Shaping a nanobody against a ketopantoate reductase family protein

A tyrosine stands on a helix near the end of our target, a ketopantoate reductase family protein, offering a ring to lean against and a hydroxyl for hydrogen bonding. Beyond it, the chain runs into a tail that mixes acidic and hydrophobic side chains. All structures and binding effects here are predicted by a model, and none is an experimental finding.

The target: MARAGISHAIEADIRRRQWIKFMLNVGLNQTCMVFGGTYGSIVAPGEQNRCFIAAMREAIAVARAEGVDLDEDDLLQMVSMVESLDPAGMPSMAQDRINRKRSEVDQFAGTVIRLADRHGILVPQNRYLYSRVAQIEAAYMDELDEGLRWE

The starting nanobody: QVKLEESGGGSVQAGGSLRLSCAASGHIAVILEAGWFRQVPGKEREGVARINAVTGRTWYADSVRDRFTISQDNAKNTVYLQMNSLKLEDTAIYYCTLLAVLMSGPRLRYLVWGQGTQVTVSS

Structure prediction before any mutation:
Amino acid sequence: MARAGISHAIEADIRRRQWIKFMLNVGLNQTCMVFGGTYGSIVAPGEQNRCFIAAMREAIAVARAEGVDLDEDDLLQMVSMVESLDPAGMPSMAQDRINRKRSEVDQFAGTVIRLADRHGILVPQNRYLYSRVAQIEAAYMDELDEGLRWE
Amino acid sequence: QVKLEESGGGSVQAGGSLRLSCAASGHIAVILEAGWFRQVPGKEREGVARINAVTGRTWYADSVRDRFTISQDNAKNTVYLQMNSLKLEDTAIYYCTLLAVLMSGPRLRYLVWGQGTQVTVSS
């Protein structure tokens, strides 16, 4: 058994699991921040749920273009996991909004957009989420009188 | 790339009015904030007016309060500075600034500066 073959398989599995986590964060964190939602509200039927699902599907498309074989079953597994969480709970970006902190939107939607541009993939849901998060952050930076000093 | 084009500057008598415009070109998703700065040669640049495009909150330097009004037209990606009751000390180069979310690029939140437009107030 070649050591290079085993190492490659281990790296591919780690990369795949990292991409599933990224997919979840892209959908869950950003949508909850934008809608002021919780684990409960994001899985309930409606606009918030549609945004959550669409944002994750865009991450799947980008992952596949990057050579990572994510699919709808991975998405559904993450939805089921979120359904099992405390319905009143909030992910980190929703907490960032409450605490008036700069979020990780550049690492999430920013990354999706950058990779999508490289591959010619349309990611309208993540573009919407990026802009809305930037607007939310700009609003509370105004309250801190820190606008126009962004570099 | 996003570029800012200032217009509306020029010469005016004290007590007169001018309206500066700052039009952004390029692929902009949203404008977050906009502002005007001015500089007299040999002096430090000073803030004149600022508007938060999300909240509509404005800020004005004390020297221009109640004489200048900042506004914007998001549909045209344009910011305006209405300057009324102009004084000799308002003579300066006026610079537009814009904090925006771009449609693409390595950095999606970008602060852009204009090239400046001269305002000269005479007695």
């Amino acid at each position: 058994m070649a050591r290079a073959g085993i190492s490659h398989a281990i790296e591919a599995d780690i990369r795949r699991r990292q991409w599933i986590k990224f997919m979840l964060n892209v959908g869950l964190n950003q949508t909850c921040m934008v809608f002021g939602g919780t684990y409960g509200s994001i899985v309930a039927p409606g606009e918030q749920n549609r945004c959550f699902i669409a944002a994750m599907r865009e991450a799947i498309a980008v992952a596949r273009a990057e050579g990572v074989d994510l699919d709808e079953d991975d998405l559904l597994q993450m939805v089921s996991m979120v359904e099992s969480l405390d319905p009143a709970g909030m992910p980190s970006m929703a907490q960032d909004r409450i605490n008036r902190k700069r979020s990780e939107v550049d690492q999430f939607a920013g990354t999706v957009i950058r990779l999508a541009d490289r591959h010619g993939i349309l990611v309208p849901q993540n573009r919407y989420l990026y802009s809305r998060v930037a607007q939310i952050e700009a609003a509370y930076m105004d309250e801190l009188d820190e606008g126009l000093r962004w570099e | 790339q996003v570029k800012l084009e200032e217009s509306g500057g020029g010469s005016v008598q004290a007590g007169g009015s001018l309206r500066l415009s700052c039009a952004a070109s390029g692929h902009i998703a949203v404008i977050l904030e906009a502002g005007w700065f001015r500089q007299v040669p040999g002096k430090e640049r000073e803030g004149v007016a600022r508007i938060n495009a999300v909240t509509g909150r404005t800020w004005y330097a004390d020297s221009v309060r109640d004489r200048f009004t900042i506004s914007q037209d998001n549909a045209k990606n344009t910011v305006y500075l209405q300057m009324n009751s102009l004084k000799l000390e308002d003579t300066a180069i006026y610079y537009c600034t814009l904090l925006a979310v771009l449609m693409s690029g390595p950095r999606l939140r970008y602060l852009v500066w204009g090239q400046g437009t001269q305002v000269t107030v005479s007695s």

Numbering runs sequentially along each chain, with no antibody scheme. At the outset, the binder's CDR1 loop rests on the helix around target Q135, and CDR2 meets target A138, A139 and D142. CDR3 gathers around the tyrosine, target Y130, and also reaches L148 in the tail. Each candidate is made from the best design so far, the working design, and is compared with it.

How does binding shift, if at all, with R50E/L111E? Prediction: it shifts sharply downward. In the working design, binder R50 in CDR2 grazes target D145, G147 and L148, while binder L111 in CDR3 lies against that leucine. The candidate has no reliable pose, but two new carboxylates would plausibly be unwelcome beside an acidic tail.

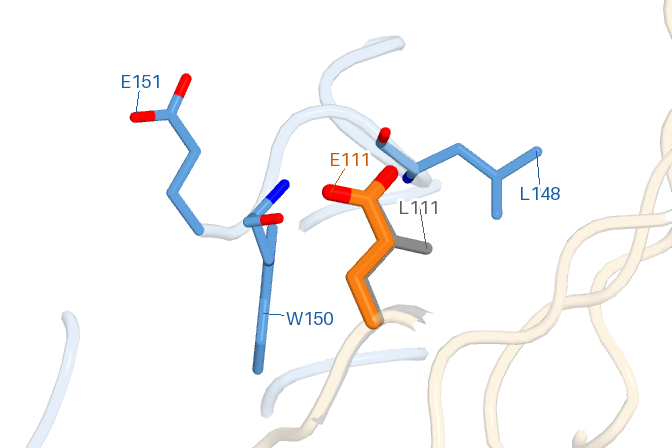
L111E is laid onto the earlier pose near target L148, W150 and E151, with the old side chain gray, the new one orange and the target's residues blue. Throughout, dashed lines are the polar contacts of just the one model drawn; the discussion ignores those that don't recur across predictions.

Is there any binding benefit from S104T/L111G? Prediction: none, it is a serious liability. Binder S104 in CDR3 only brushes target D117, whereas threonine there makes a backbone hydrogen bond to target R127. Glycine at 111, however, has no side chain to cover target L148. The pose moves, and binder L108 leaves target I113 and Y130, so lost hydrophobic packing may outweigh the new bond.

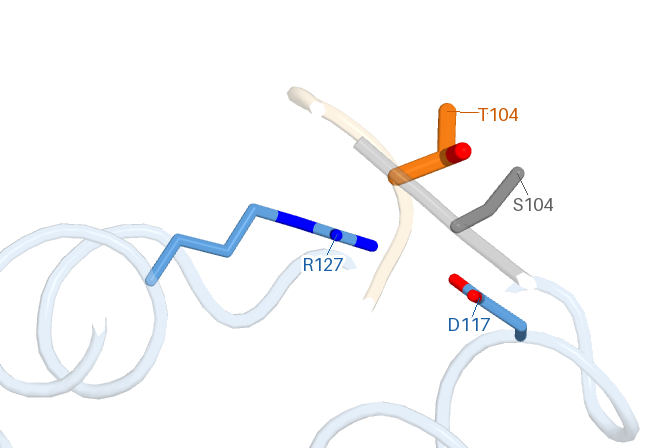
S104T is shown with target D117 and R127.

Would L32E/R107K/L111I be worth keeping? Prediction: no, binding declines steeply. Binder L32 in CDR1 nestles against target A134, Q135 and A138, binder R107 has no lasting partner, and binder L111 meets target L148. The candidate cannot be placed with confidence. Burying a charge against two alanines is a likely cost, though the three substitutions cannot be separated.

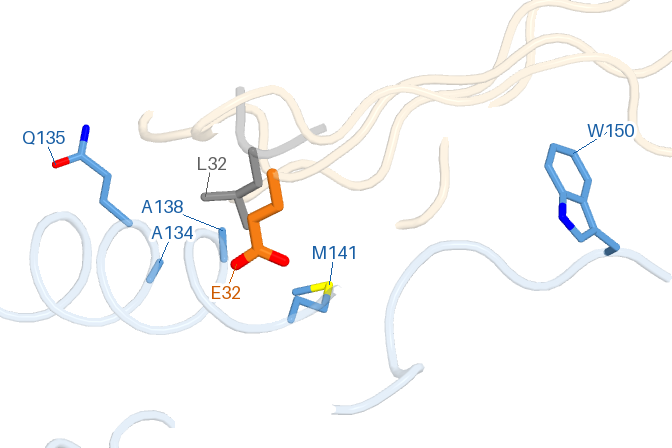
L32E is shown with target A134, Q135 and A138.

Which way does binding move with L32A/L99I? Prediction: far downward. Alanine at binder 32 gives up the leucine's helix patch and touches target M141 instead. Isoleucine at 99, in CDR3, keeps target L148 and adds G147, while binder T55 loses its hydrogen bond to target D142. Alanine may simply be too small to seat CDR1 on the helix.

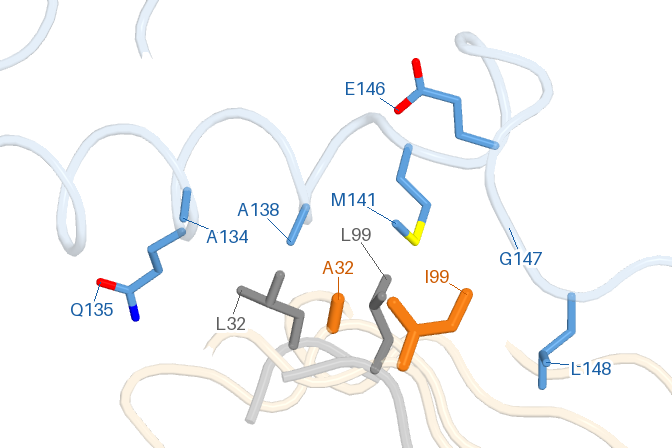
L32A/L99I is shown with target A134, Q135, A138, M141, G147 and L148.

Does A29S/E33G bring any benefit? Prediction: yes, a binding benefit, and this becomes the working design. In CDR1, serine turns a faint contact with target S131 into a hydrogen bond. Glycine surrenders the glutamate's packing and hydrogen bond with target L148, and only skims L144. The pose shifts, bringing binder framework residue F37 onto target L148 and binder R50 into a salt bridge with target D142. Removing an acid near the acidic tail may help, as may the new hydroxyl.

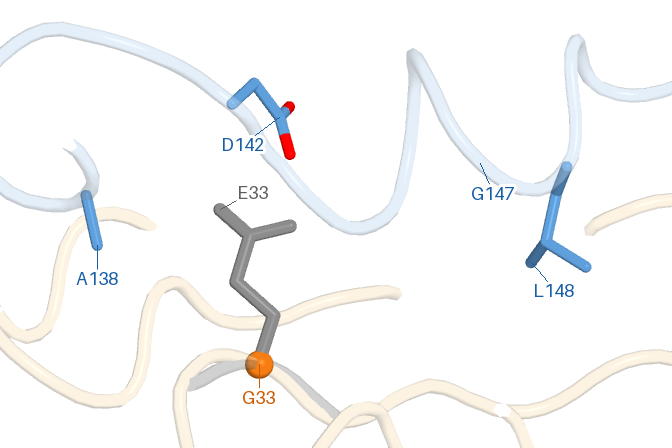
E33G is shown with target A138, D142, G147 and L148.

If we adopt A34Y/L99H/R109F, is it worth keeping? Prediction: no, binding falls a long way. Binder R109 in CDR3 forms salt bridges with target D106, E137 and E143 and a hydrogen bond to Y130. Phenylalanine can do neither and finds no stable contact, nor does the tyrosine at binder 34. As the pose changes, binder 99 trades target E143 and L144 for L148. Losing the arginine's network is probably a major cost.

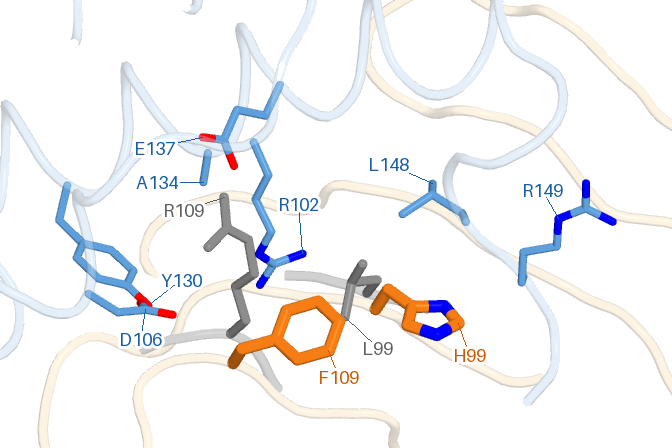
R109F and L99H are shown with target D106, Y130, E137 and L148.

What happens to binding with A34G/L99A? Prediction: it drops greatly. Binder A34 lightly touches target L144, and binder L99 presses against target E143 and L144. Both side chains shrink, and no dependable pose emerges. Trimming them together might leave a hollow, or glycine might loosen CDR1.

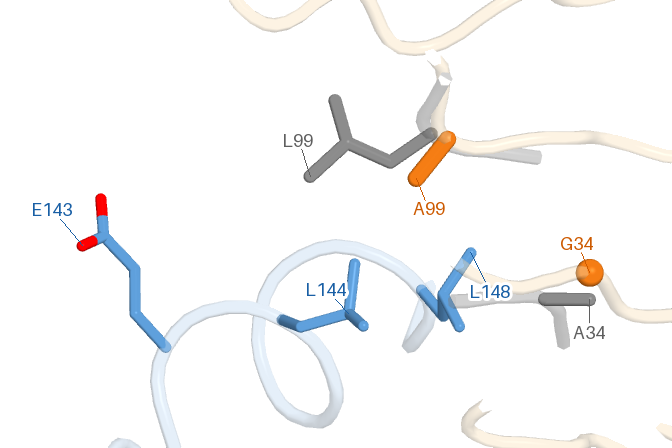
L99A and A34G are shown with target E143, L144 and L148.

Any gain in binding from L102G/R109E? Prediction: none, it is a heavy liability. Binder 102 loses a marginal contact with target R127. Glutamate at binder 109 forfeits the salt bridges and merely grazes target Y130 and A134 in an altered pose. Repulsion is a reasonable inference, since a negative charge replaces a positive one among the target's acids.

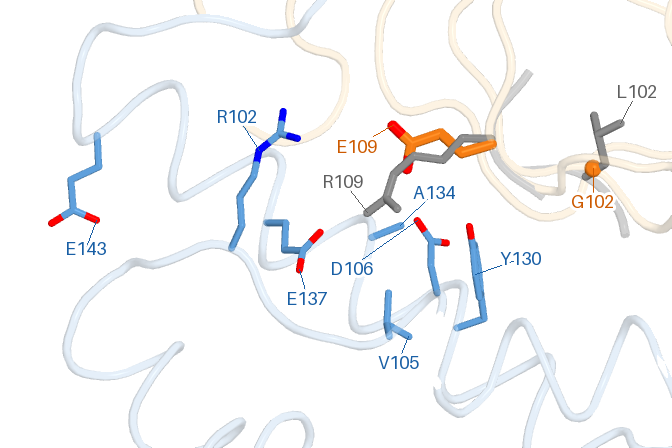
R109E and L102G are shown with target D106, Y130, E137 and E143.

Would N52Q/T55L/W59F, all in CDR2, earn a place? Prediction: no, binding declines severely. Glutamine keeps the asparagine's hydrogen bond to the backbone of target A138 and adds one to A139. Leucine rests on target A139 as threonine does, and binder 59 goes from unengaged to brushing target D142. Nearby, binder V54 loses target A138 and A139. The larger side chains may crowd the loop, but the contacts hardly explain so large a fall.

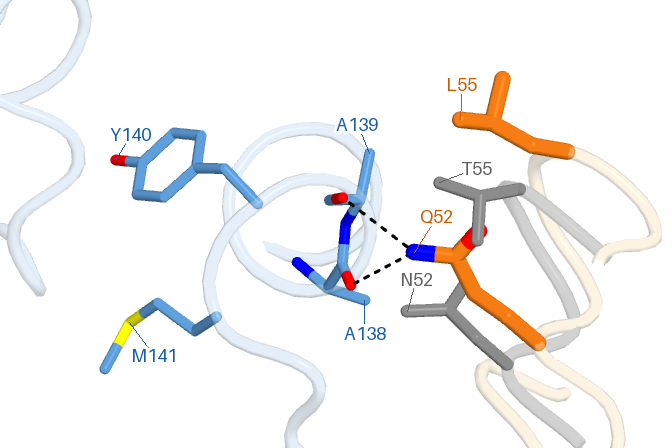
N52Q/T55L is shown with target A138, A139, Y140 and M141.

How does binding respond to L32Y/G105D? Prediction: it shifts far downward. The working design has L32 on the target helix and G105, in CDR3, bonded through its backbone to target R127. With no trustworthy pose for the candidate, we can only suspect that tyrosine is too bulky for the leucine's seat, or that aspartate disturbs the loop.

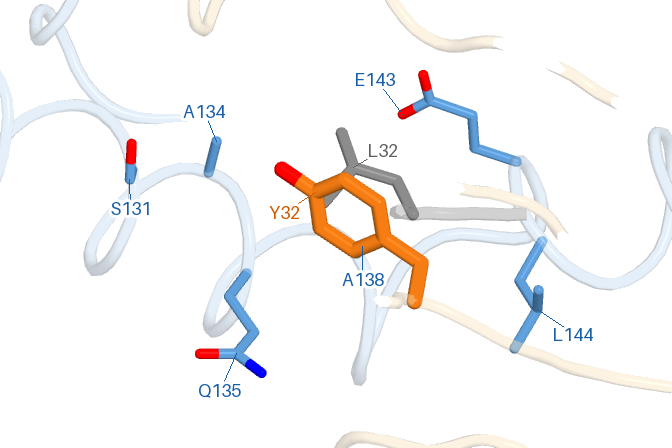
L32Y is shown with target A134, Q135, A138 and E143.

Does binding benefit from G33S/G105D? Prediction: no, the pair is a liability. Serine at binder 33 makes fuller contact with target L144 than glycine does, but aspartate at binder 105 loses the backbone hydrogen bond to target R127. Glycine permits backbone shapes that other residues resist, which may matter at either position.

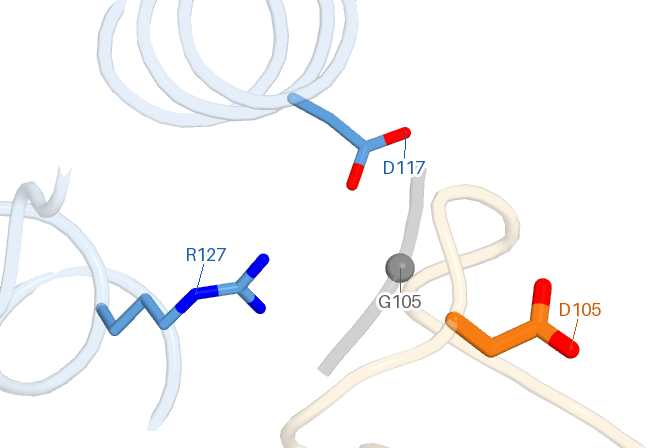
G105D is shown with target D117 and R127.

Is L99A/A100V worth adopting? Prediction: yes, binding improves, and the working design takes both substitutions. Alanine at binder 99 eases away from target E143 and L144, while binder 100 has no settled target contact before or after. Elsewhere, binder L32 gains target E143 and binder L111 gains target G147, so the surfaces perhaps settle together differently. Recall that L99A fares badly alongside A34G: its companion substitution evidently matters.

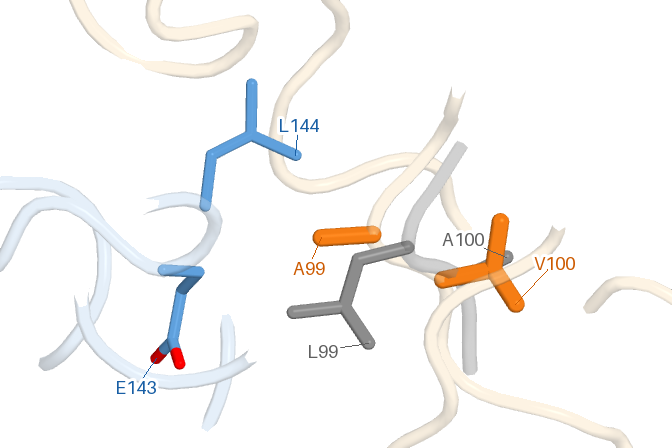
L99A/A100V is shown with target E143 and L144.

Where does N52I/T55V take binding? Prediction: steeply downward. Isoleucine touches target A138, but its side chain cannot make the asparagine's hydrogen bond to that backbone. Valine preserves the threonine's contact with target A139 while lacking its hydroxyl, and binder R109 loses its salt bridge to target E143. Together with the earlier CDR2 candidate, this suggests that short polar side chains suit the end of the helix.

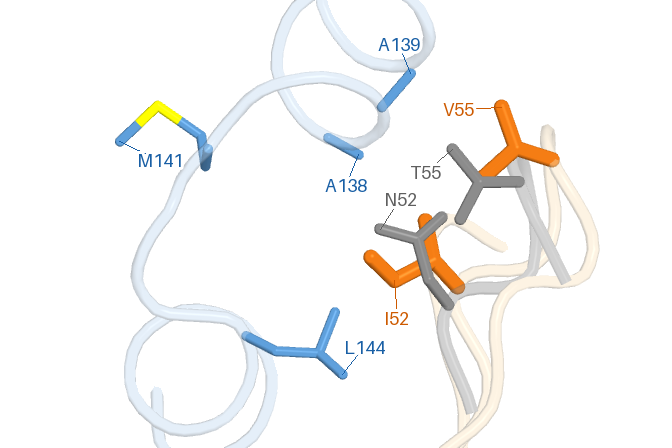
N52I/T55V is shown with target A138, A139, M141 and L144.

Is anything gained with M103R/Y110T/L111Y? Prediction: yes, binding benefits, and all three enter the working design. Where leucine meets target G147 and L148, tyrosine at binder 111 covers target E143, L144 and G147 and hydrogen bonds to the E143 backbone. Binder 103 retains its backbone bond to target R127, now with like charges close together, and binder 110 remains unengaged. Binder S29 loses its bond to target S131, but target W150 gains packing from binder R50 and a backbone-to-backbone bond with binder G47. A fuller grip on the tail is the likely reason, though no single substitution can claim it.

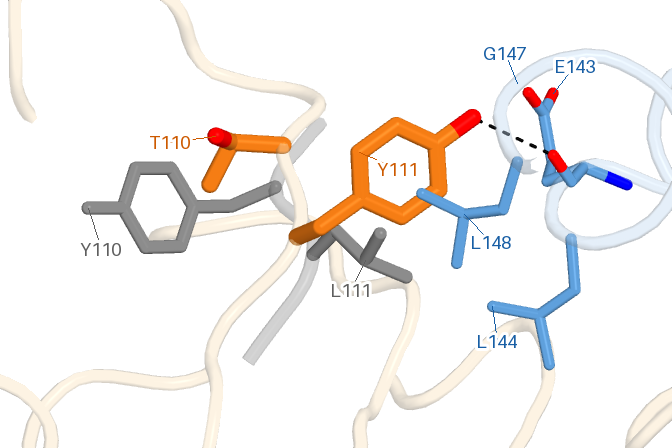
L111Y and Y110T are shown with target E143, L144, G147 and L148.

Would we keep R50E/L98H for the sake of binding? Prediction: no, it declines drastically. Binder R50 now lies against target L144, D145 and W150 and forms a salt bridge with D145, while binder L98 scarcely reaches target L144. The candidate's pose is uncertain. Both candidates carrying R50E fare badly, consistent with repulsion from the tail, although neither tests it alone.

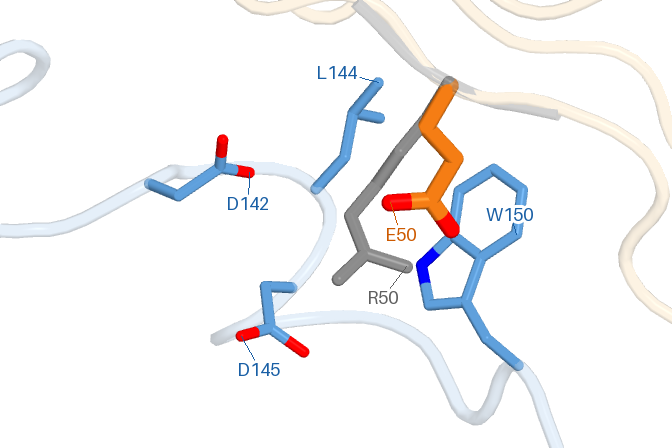
R50E is laid onto the earlier pose near target D142, L144, D145 and W150.

How does binding shift, if at all, with G35K/L108I? Prediction: it shifts downward. Isoleucine at binder 108 keeps the leucine's partners, target I113 and Y130. Lysine at binder 35 leans on target W150, which glycine hardly touches, but binder F37 loses target L148 and R149. A long side chain here may take up room the tail needs.

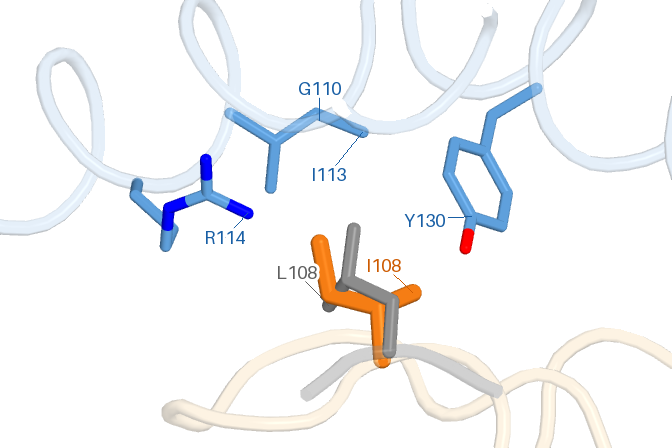
L108I is shown with target G110, I113, R114 and Y130.

Any binding benefit from W59F/L98S/P106D? Prediction: none, it does harm. Binder W59 lies against target W150 and E151, and the smaller phenylalanine holds neither. Binder 98 still just skims target L144, and the previously unengaged 106 only brushes target R114. The bond between binder G47 and target W150 also goes, suggesting a looser hold on the tail.

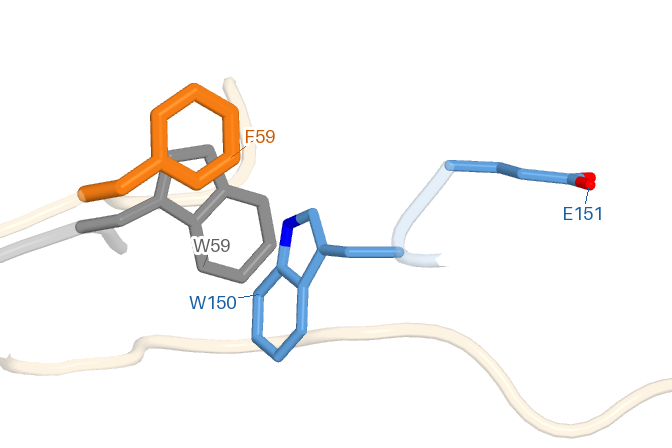
W59F is shown with target W150 and E151.

If R57Q/R109A were adopted, would it be worth keeping? Prediction: no, binding declines greatly. Binder 57 in CDR2 loses its hydrogen bond to the backbone of target A139. Alanine at binder 109 still touches target Y130 and bonds to it through the backbone, but the salt bridges to target D106, E137 and E143 vanish. Contact with the tyrosine seems a poor substitute for that charge pairing.

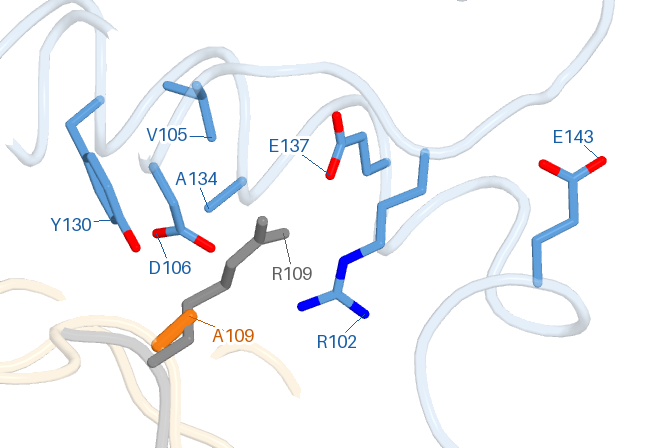
R109A is shown with target D106, Y130, E137 and E143.

The best design overall carries A29S/E33G/L99A/A100V/M103R/Y110T/L111Y. It is predicted to bind far better than the starting nanobody, with a confidently modelled interface.

Its sequence: QVKLEESGGGSVQAGGSLRLSCAASGHISVILGAGWFRQVPGKEREGVARINAVTGRTWYADSVRDRFTISQDNAKNTVYLQMNSLKLEDTAIYYCTLAVVLRSGPRLRTYVWGQGTQVTVSS

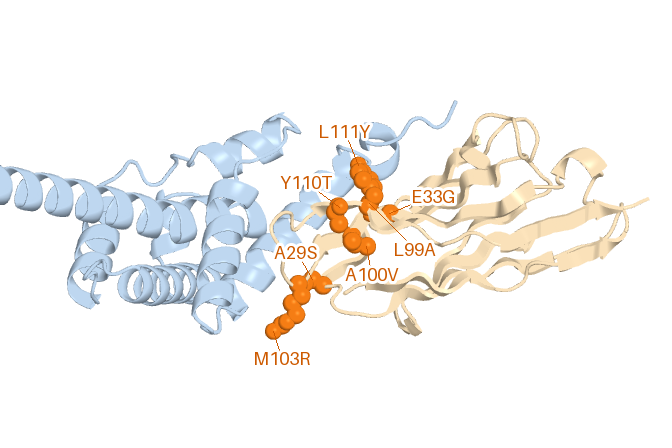
The whole final complex is shown with the target pale blue, the binder pale orange and the side chains that differ from the start as orange spheres.

So what does this target want from a binder? Along its helices, the predictions favor medium-sized hydrophobic side chains: binder L32 against target A134, Q135 and A138, and binder V101 and L108 around target Y130. They favor arginine at binder 109, facing target D106, E137 and E143, and short polar residues at binder 52 and 55, beside target A138 and A139.

Along the tail, they favor positive charge and aromatic surface. Binder R50 pairs with target D145, binder Y111 covers target E143 and L144, and binder F37 and W59 meet target W150. The binder's framework contributes through F37, through the backbone of G47, and through W113 on target L148. Small residues at binder 33 and 35 appear to leave room for the tail, and alanine at 99 is favored when accompanied by valine at 100.

The predictions discourage acids at binder 32, 50, 105, 109 and 111, shrinking or enlarging binder L32, replacing binder R109, and making binder 52 and 55 bulkier or greasier. Because every candidate combines substitutions, these preferences are inferences, firmest where several candidates point the same way.